The starting design is a 63-residue minibinder that lays two helices against large ribosomal subunit protein uL24 from Methylorubrum extorquens.

Target sequence: MAAKIKKGDTVVVLTGRDAGRSGEVIQVMPKEDKAFVRGVNLVKKHQRQTQNQEGGIISKEAAIQLSNIAVADANGKPTRVGFRILDDGRKVRFAKTTGDQIDG

Starting design: SEAEEVLEAIEIVSAYTLRLIRRLERSGEDNDELIDRIMDISYNIINELRRLEAEAEEEEESQ

Structure prediction before any mutation:
């Protein structure tokens, strides 16, 4: 099945403390059904000091389940994703709410 | 605090919305329009709660 959420997509969080927040997908982990979204699901980590970095507590994105995010449509609202085949044979994603094509 | 209570409300609303959407998806009926409308309504509610949360945090920091 074609991927509904890809790296670089703008997504809206559907549930949790970050519900309603938007962010860009940094990385998708398709086998784990998870993704990292910039500025979303921040957790505090103890970072060990290295020669190039001061140690301490930092905020870093934890993985979030793909089922808990949705692609943002042109209006910035969460949408479900459909697929269509273009005249040139390409399979592209579209936003079900607006009908707008998501892939360029 | 007021801000923390609003954040809890966001979590409750979002969890119920997602549970409802999942139930409609599992029903086997064509609920696409209903699901889309529920997502839109929930998103609007959550945005309002986020505005209230931000206002509460600003008031607490100002006073």
């Amino acid at each position: 099945m074609a991927a509904k959420i890809k790296k670089g997509d703008t997504v809206v969080v559907l549930t949790g403390r970050d519900a309603g927040r938007s962010g860009e997908v940094i990385q998708v982990m398709p086998k784990e059904d998870k993704a990292f979204v910039r500025g979303v699901n921040l957790v505090k980590k103890h970072q060990r000091q290295t020669q190039n970095q001061e140690g301490g507590i930092i905020s870093k994105e934890a993985a979030i389940q793909l089922s808990n995010i949705a692609v943002a449509d042109a209006n910035g609202k969460p949408t479900r994703v459909g697929f269509r085949i273009l005249d040139d044979g390409r399979k592209v994603r579209f936003a079900k709410t607006t009908g707008d094509q998501i892939d360029g | 605090s007021e801000a923390e209570e609003v954040l809890e409300a966001i979590e409750i609303v979002s969890a119920y919305t997602l549970r409802l959407i999942r139930r409609l998806e599992r029903s086997g009926e064509d609920n696409d329009e209903l699901i889309d409308r529920i997502m839109d309504i929930s998103y609007n509610i959550i945005n309002e709660l986020r505005r209230l949360e931000a206002e509460a945090e600003e008031e607490e920091e100002s006073q």

On the binder's first helix, E11, S14 and L18 meet the target loop from T15 to R17, while R22 reaches target S67. On its second helix, D32, I35, D36 and M39 gather around target R80, and D40 pairs with target K77. Binder Y43 rests against target V12, K77 and P78, and binder I46 and R50 face the target stretch from R17 to R21.

All structures and binding effects here are computed, not measured, and only experiments could confirm them. Every change is made to the binder.

## Trial 1: Positions 35, 43 and 46

What happens with I to E at position 35, Y to Q at 43 and I to Y at 46?

Result: A large predicted loss. The original side chains lie against target R80, the V12/K77/P78 patch and A19, respectively. The variant has no reliable placement, so the responsible change is unclear.

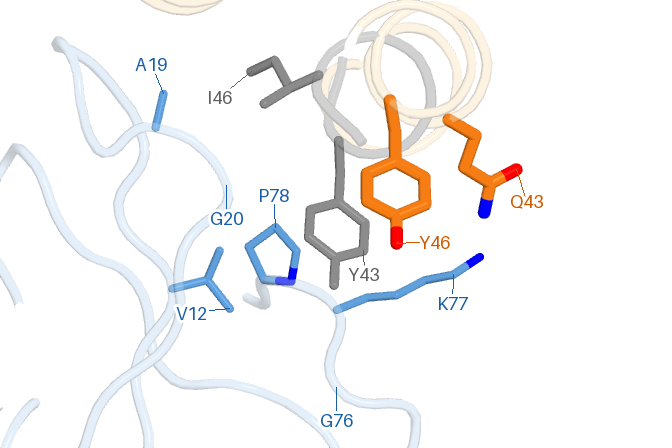
Y to Q at 43 and I to Y at 46, overlaid on the earlier pose near target V12, A19 and P78, with old side chains gray, new ones orange and target residues blue. Each close-up shows one of several predicted models, with close polar atoms joined by dashes; the text counts only contacts that most of the models share.

## Trial 2: Positions 25 and 50

How does the design fare with E to K at position 25 and R to K at 50?

Result: The predicted loss is large, and the binding arrangement becomes uncertain. Binder E25 only grazed target R80, whereas binder R50 hydrogen-bonded to the backbone of target R17 and A19. Lysine keeps arginine's charge but may be unable to reproduce its spread of hydrogen bonds.

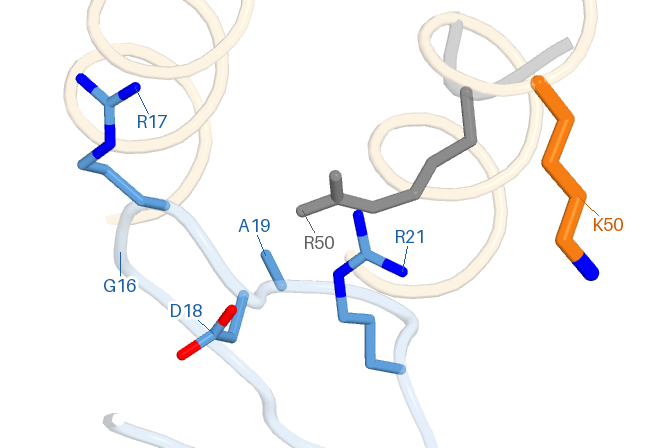
R to K at 50, overlaid on the earlier pose beside target R17, A19 and R21.

## Trial 3: Positions 32, 36 and 44

What follows from D to V at position 32, D to G at 36 and N to W at 44?

Result: Again there is a large predicted loss, with no dependable pose. Both aspartates formed salt bridges with target R80, while binder N44 just brushed target K77. Removing the acids is a plausible cause, though glycine may also loosen the helix.

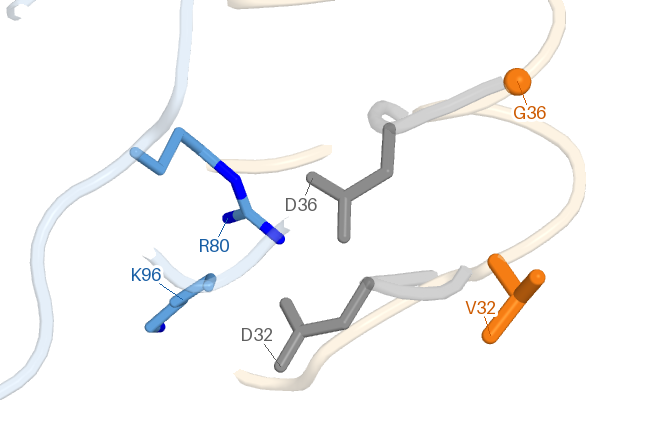
D to V at 32 and D to G at 36, overlaid on the earlier pose near target R80 and K96.

## Trial 4: Position 50

What does R to M at position 50 do alone?

Result: It brings a large predicted loss. The model no longer settles on a placement. Methionine is long but cannot donate side-chain hydrogen bonds, suggesting that arginine's bonds to the target backbone matter despite the like charge of nearby target R21.

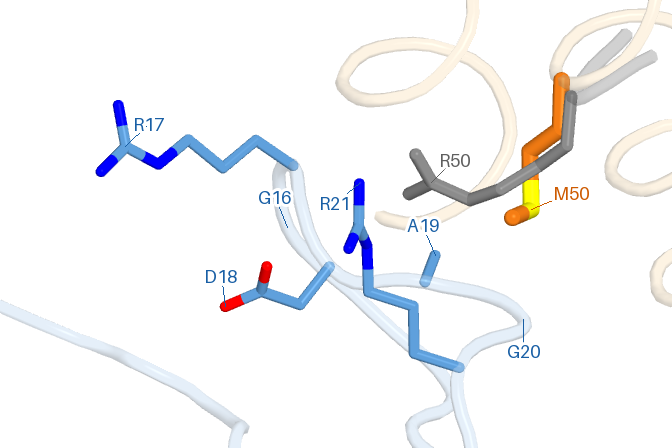
R to M at 50, with target residues G16 through R21.

## Trial 5: Positions 22 and 44

What about R to E at position 22 with N to S at 44?

Result: Predicted binding is essentially unchanged, and the starting design stays. Binder R22's hydrogen bond to the backbone of target S67 goes, and neither new residue keeps contact with the target. That bond appears dispensable.

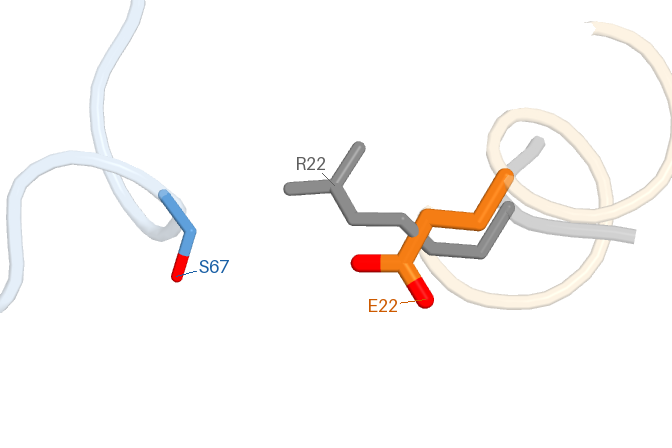
R to E at 22, with target S67.

## Trial 6: Position 7

How does L to Q at position 7, early in the first helix, turn out?

Result: A large predicted gain makes this the best design so far. Leucine hardly reached target R17, but glutamine hydrogen-bonds to its backbone, and binder L18 now meets target N68. The amide seems to supply a partner for an exposed loop backbone, which leucine cannot do.

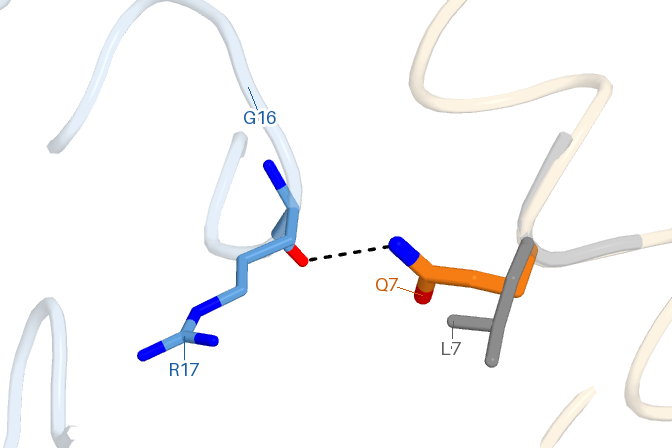
L to Q at 7, with target G16 and R17.

## Trial 7: Positions 7 and 22

What comes of Q to D at position 7 and R to T at 22?

Result: The pair gives a large predicted loss. The shorter aspartate loses the bond to target R17, and threonine loses contact with target S67. Binder A15 and L18 also let go of target T15 and N68. Since R22 was replaceable earlier, position 7 is the likelier cause.

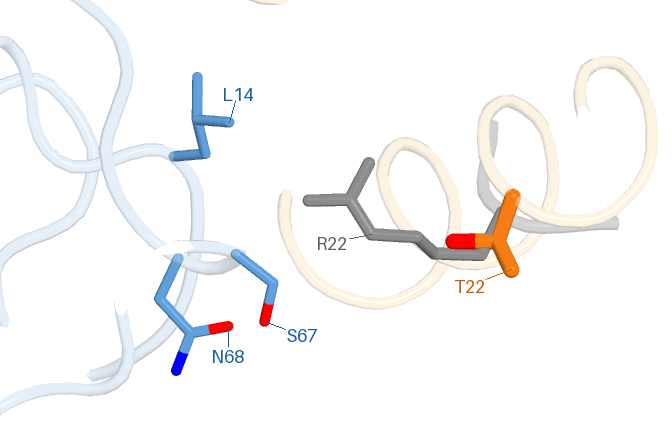
R to T at 22, with target L14, S67 and N68.

## Trial 8: Positions 11 and 43

How do E to F at position 11 and Y to L at 43 compare?

Result: They produce a predicted loss. Phenylalanine gives up glutamate's contact with target G16 and R17. Leucine reaches target V12, L14 and P78 but lacks tyrosine's hydrogen bond to the target G76 backbone. Binder Q7's bond also disappears, and new salt bridges to target R80 and K96 apparently do not compensate.

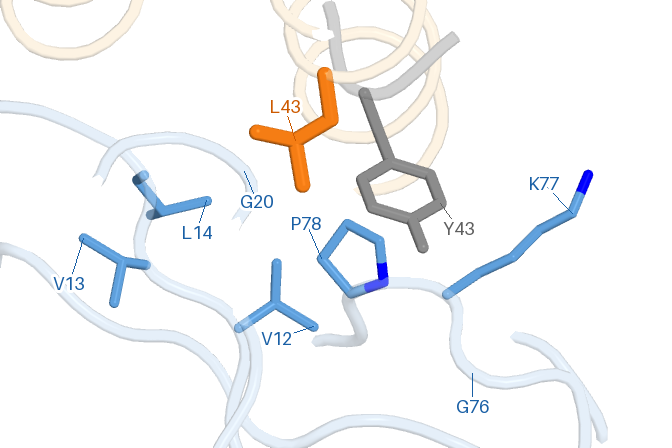
Y to L at 43, with target V12, L14, G76 and P78.

## Trial 9: Positions 35 and 43

What is the effect of I to S at position 35 and Y to F at 43?

Result: This too is a predicted loss. Serine leaves target R80, as does binder M39. Phenylalanine stays against target V12 and P78 but has no hydroxyl for target G76. Either the lost packing or the lost hydrogen bond could be responsible.

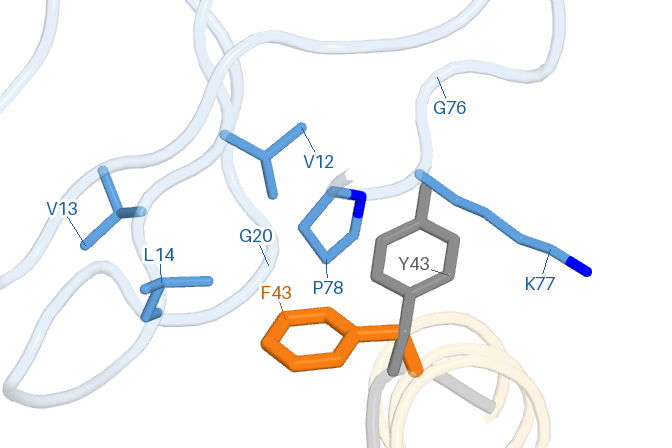
Y to F at 43, with target V12, L14, G76 and P78.

## Trial 10: Position 46

Does I to V at position 46 make a difference?

Result: The prediction stays about level, so isoleucine is retained. Both residues sit against target A19, suggesting that the smaller branched side chain is enough for this nonpolar contact.

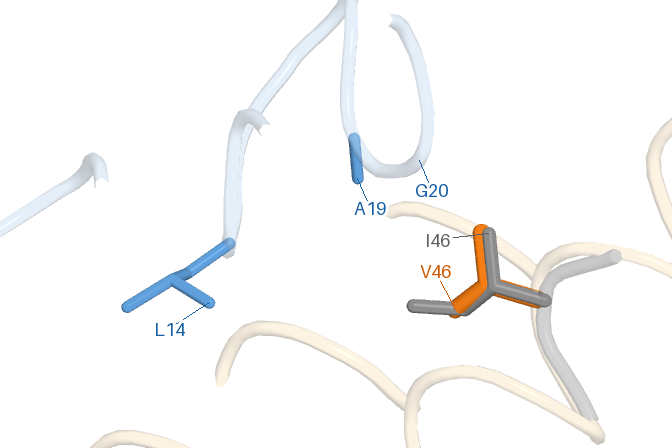
I to V at 46, with target L14, A19 and G20.

## Trial 11: Positions 36 and 55

Where do D to Q at position 36 and E to A at 55 lead?

Result: To a predicted gain, and both are carried forward. Glutamine trades a salt bridge with target R80 for hydrogen bonds to the backbone of target P78 and R80, and also lies against target T97. Binder E25 and D32 gain salt bridges to target R80 and K96, respectively, while binder D40 loses its own to target K77. Position 55 stays off the interface, making glutamine the likelier contributor, though it is not tested alone.

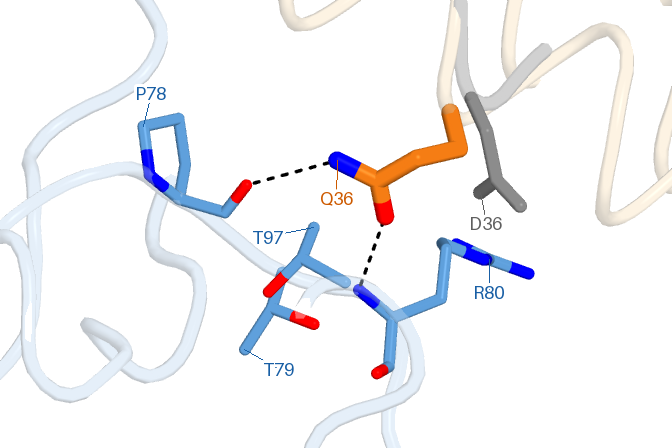
D to Q at 36, with target P78, T79, R80 and T97.

## Trial 12: Positions 22, 25 and 50

What happens with R to F at position 22, E to Y at 25 and R to M at 50?

Result: A large predicted loss follows, with no trustworthy pose. Binder R22 was marginal, but E25 paired with target R80 and R50 held the target loop backbone. Methionine at 50 was damaging alone and may be sufficient explanation.

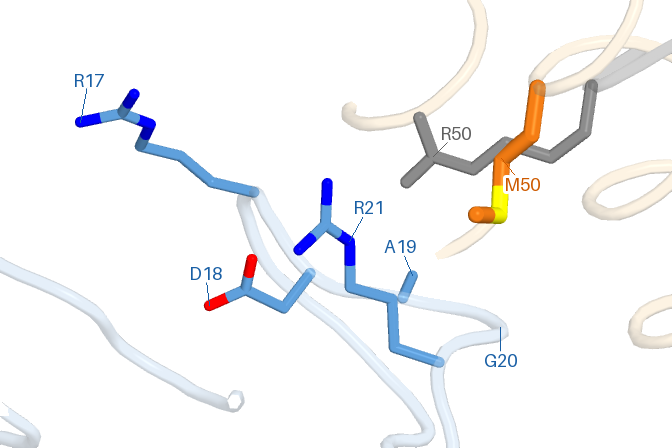
R to M at 50, with target residues R17 through R21.

## Trial 13: Positions 18, 32 and 47

How do L to M at position 18, D to E at 32 and N to Q at 47 fare?

Result: Together they give a predicted gain and become the best design so far. Methionine keeps target T15 and exchanges target N68 for L14. Glutamate preserves the salt bridges to target R80 and K96. Glutamine, longer than asparagine, reaches the target G20 backbone with a hydrogen bond. Any of these could contribute.

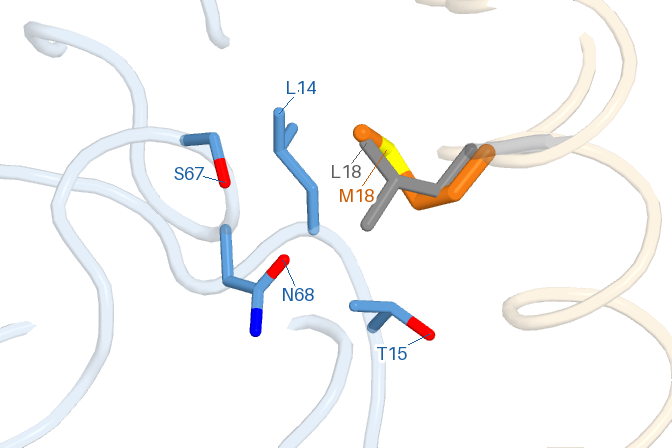
L to M at 18, with target L14, T15, S67 and N68.

## Trial 14: Positions 7, 25 and 40

What about Q to I at position 7, E to K at 25 and D to P at 40?

Result: The model shows a large predicted loss and cannot place the binder reliably. Isoleucine cannot make glutamine's bond to target R17, and lysine puts a positive charge where an acid paired with target R80. Binder D40 had little contact, but proline may distort the second helix.

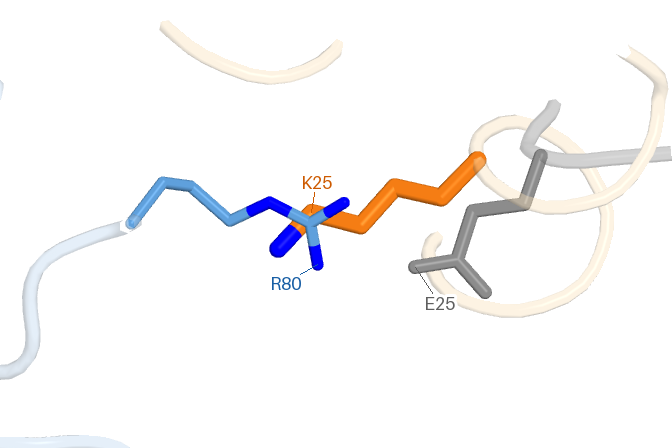
E to K at 25, overlaid on the earlier pose beside target R80.

## Trial 15: Positions 32, 35 and 50

What follows from E to Q at position 32, I to Q at 35 and R to L at 50?

Result: Here the predicted loss is large. Binder Q32 loses the salt bridges to target R80 and K96, although binder Q35 hydrogen-bonds to that arginine. Leucine touches target G20 but drops the backbone bonds to target R17 and A19. Polar anchors at both ends of the helix thus go together.

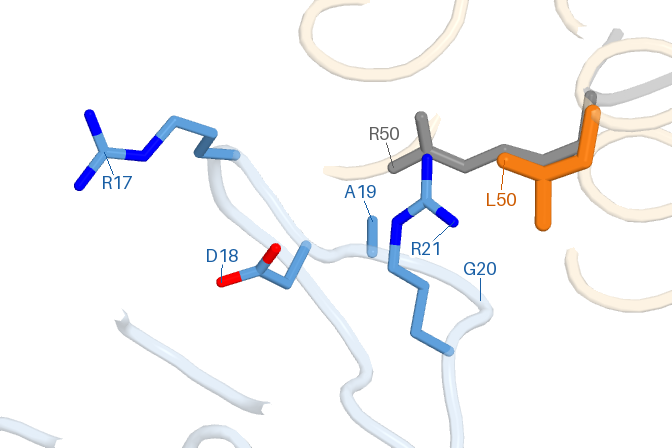
R to L at 50, with target residues R17 through R21.

## Trial 16: Positions 14 and 39

What do S to T at position 14 and M to L at 39 do?

Result: There is little predicted difference, and neither is kept. Threonine retains side-chain hydrogen bonds to target T15 and the G16 backbone while adding contact with target A19. Leucine keeps target R80 but exchanges target P78 and T79 for L14. Preserving the hydroxyl and a nonpolar neighbor for R80 may explain the tolerance.

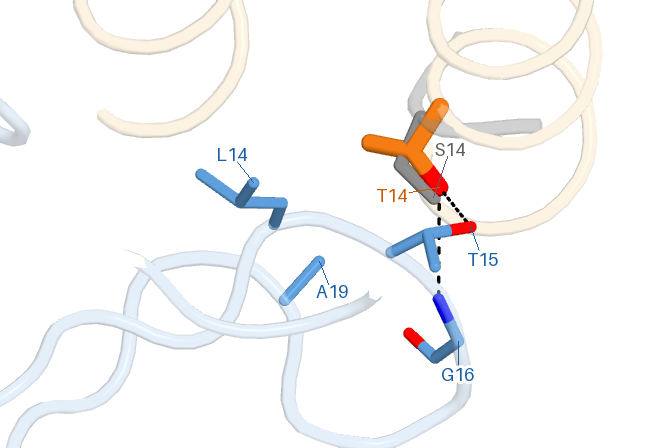
S to T at 14, with target L14, T15, G16 and A19.

## Trial 17: Positions 25 and 50

How do E to S at position 25 and R to Q at 50 turn out?

Result: They cause a large predicted loss. Serine gives up the salt bridge to target R80. Glutamine bonds to the backbone of target A19 but no longer R17, and binder Q47 loses its bond to target G20. A shorter polar residue seems only a partial substitute for arginine.

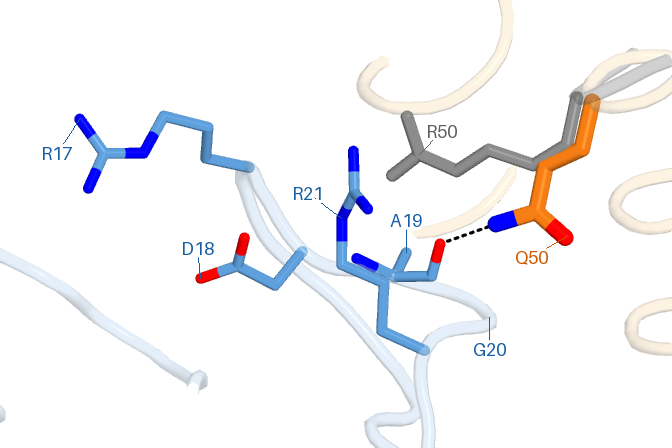
R to Q at 50, with target residues R17 through R21.

## Trial 18: Position 14

What does S to L at position 14 do?

Result: This single change yields a large predicted loss. Leucine touches target A19, but the hydrogen bonds to target T15 and G16 vanish. Alongside the threonine variant, this suggests that the site needs a small residue with a hydroxyl.

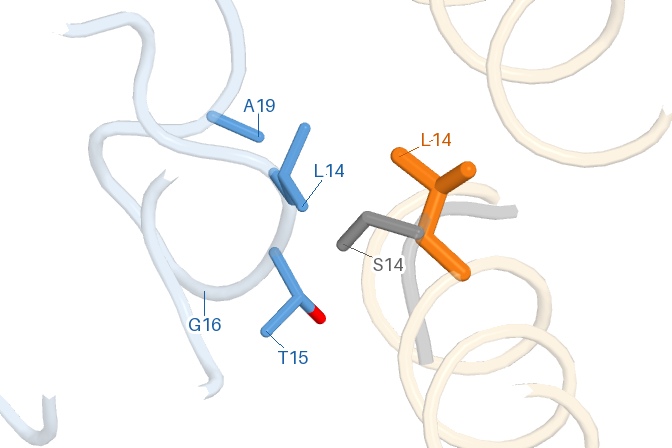
S to L at 14, with target L14, T15, G16 and A19.

## Trial 19: Position 36

And Q to Y at position 36?

Result: The outcome is a large predicted loss. Tyrosine still meets target T97 but makes no hydrogen bond to the backbone of target P78 or R80. Binder D40 regains its salt bridge to target K77, apparently too little to replace the amide's bonds.

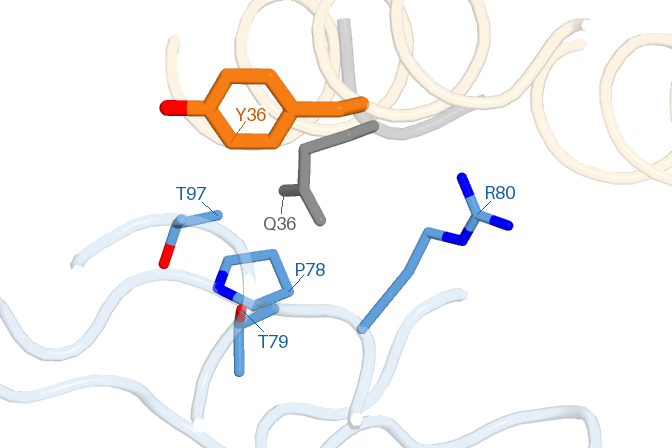
Q to Y at 36, with target P78, T79, R80 and T97.

## What the predictions favor

The best design overall comes from trial 13, with a large predicted gain over the start and a confidently modelled interface. It carries L to Q at 7, L to M at 18, D to E at 32, D to Q at 36, N to Q at 47 and E to A at 55.

Final design: SEAEEVQEAIEIVSAYTMRLIRRLERSGEDNEELIQRIMDISYNIIQELRRLEAAAEEEEESQ

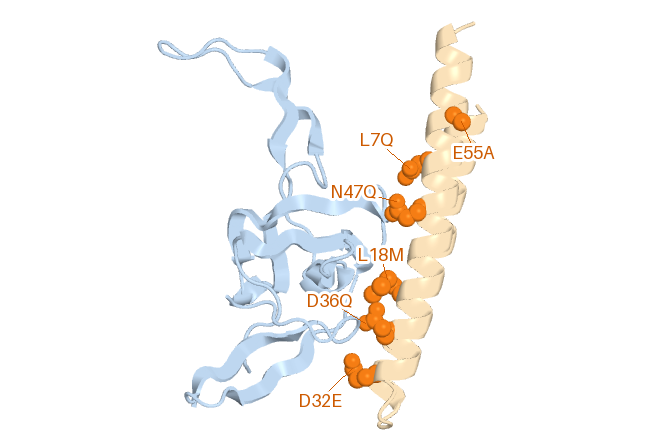
The final complex, with the target pale blue, the binder pale orange and side chains that differ from the start as orange spheres.

Above all, the predictions favor side chains that hydrogen-bond to the target's backbone. Single changes support glutamine at binder position 7 for target R17, serine at 14 for target T15 and G16, glutamine at 36 for target P78 and R80, and arginine at 50 for target R17 and A19. Threonine also appears acceptable at 14. Combined changes lend weaker support to tyrosine at 43 for target G76 and glutamine at 47 for target G20.

Around these bonds, the favored design has acids at binder positions 25 and 32 facing the target's basic R80/K96 patch, and nonpolar side chains at 18, 35, 39 and 46. Binder positions 22 and 44 appear more forgiving.

The predictions argue against replacing binder R50, even with lysine, and against trading the hydrogen bonds at 14 or 36 for bulk. Lysine at 25, facing target R80, and proline within the second helix also look risky, though neither is tested alone.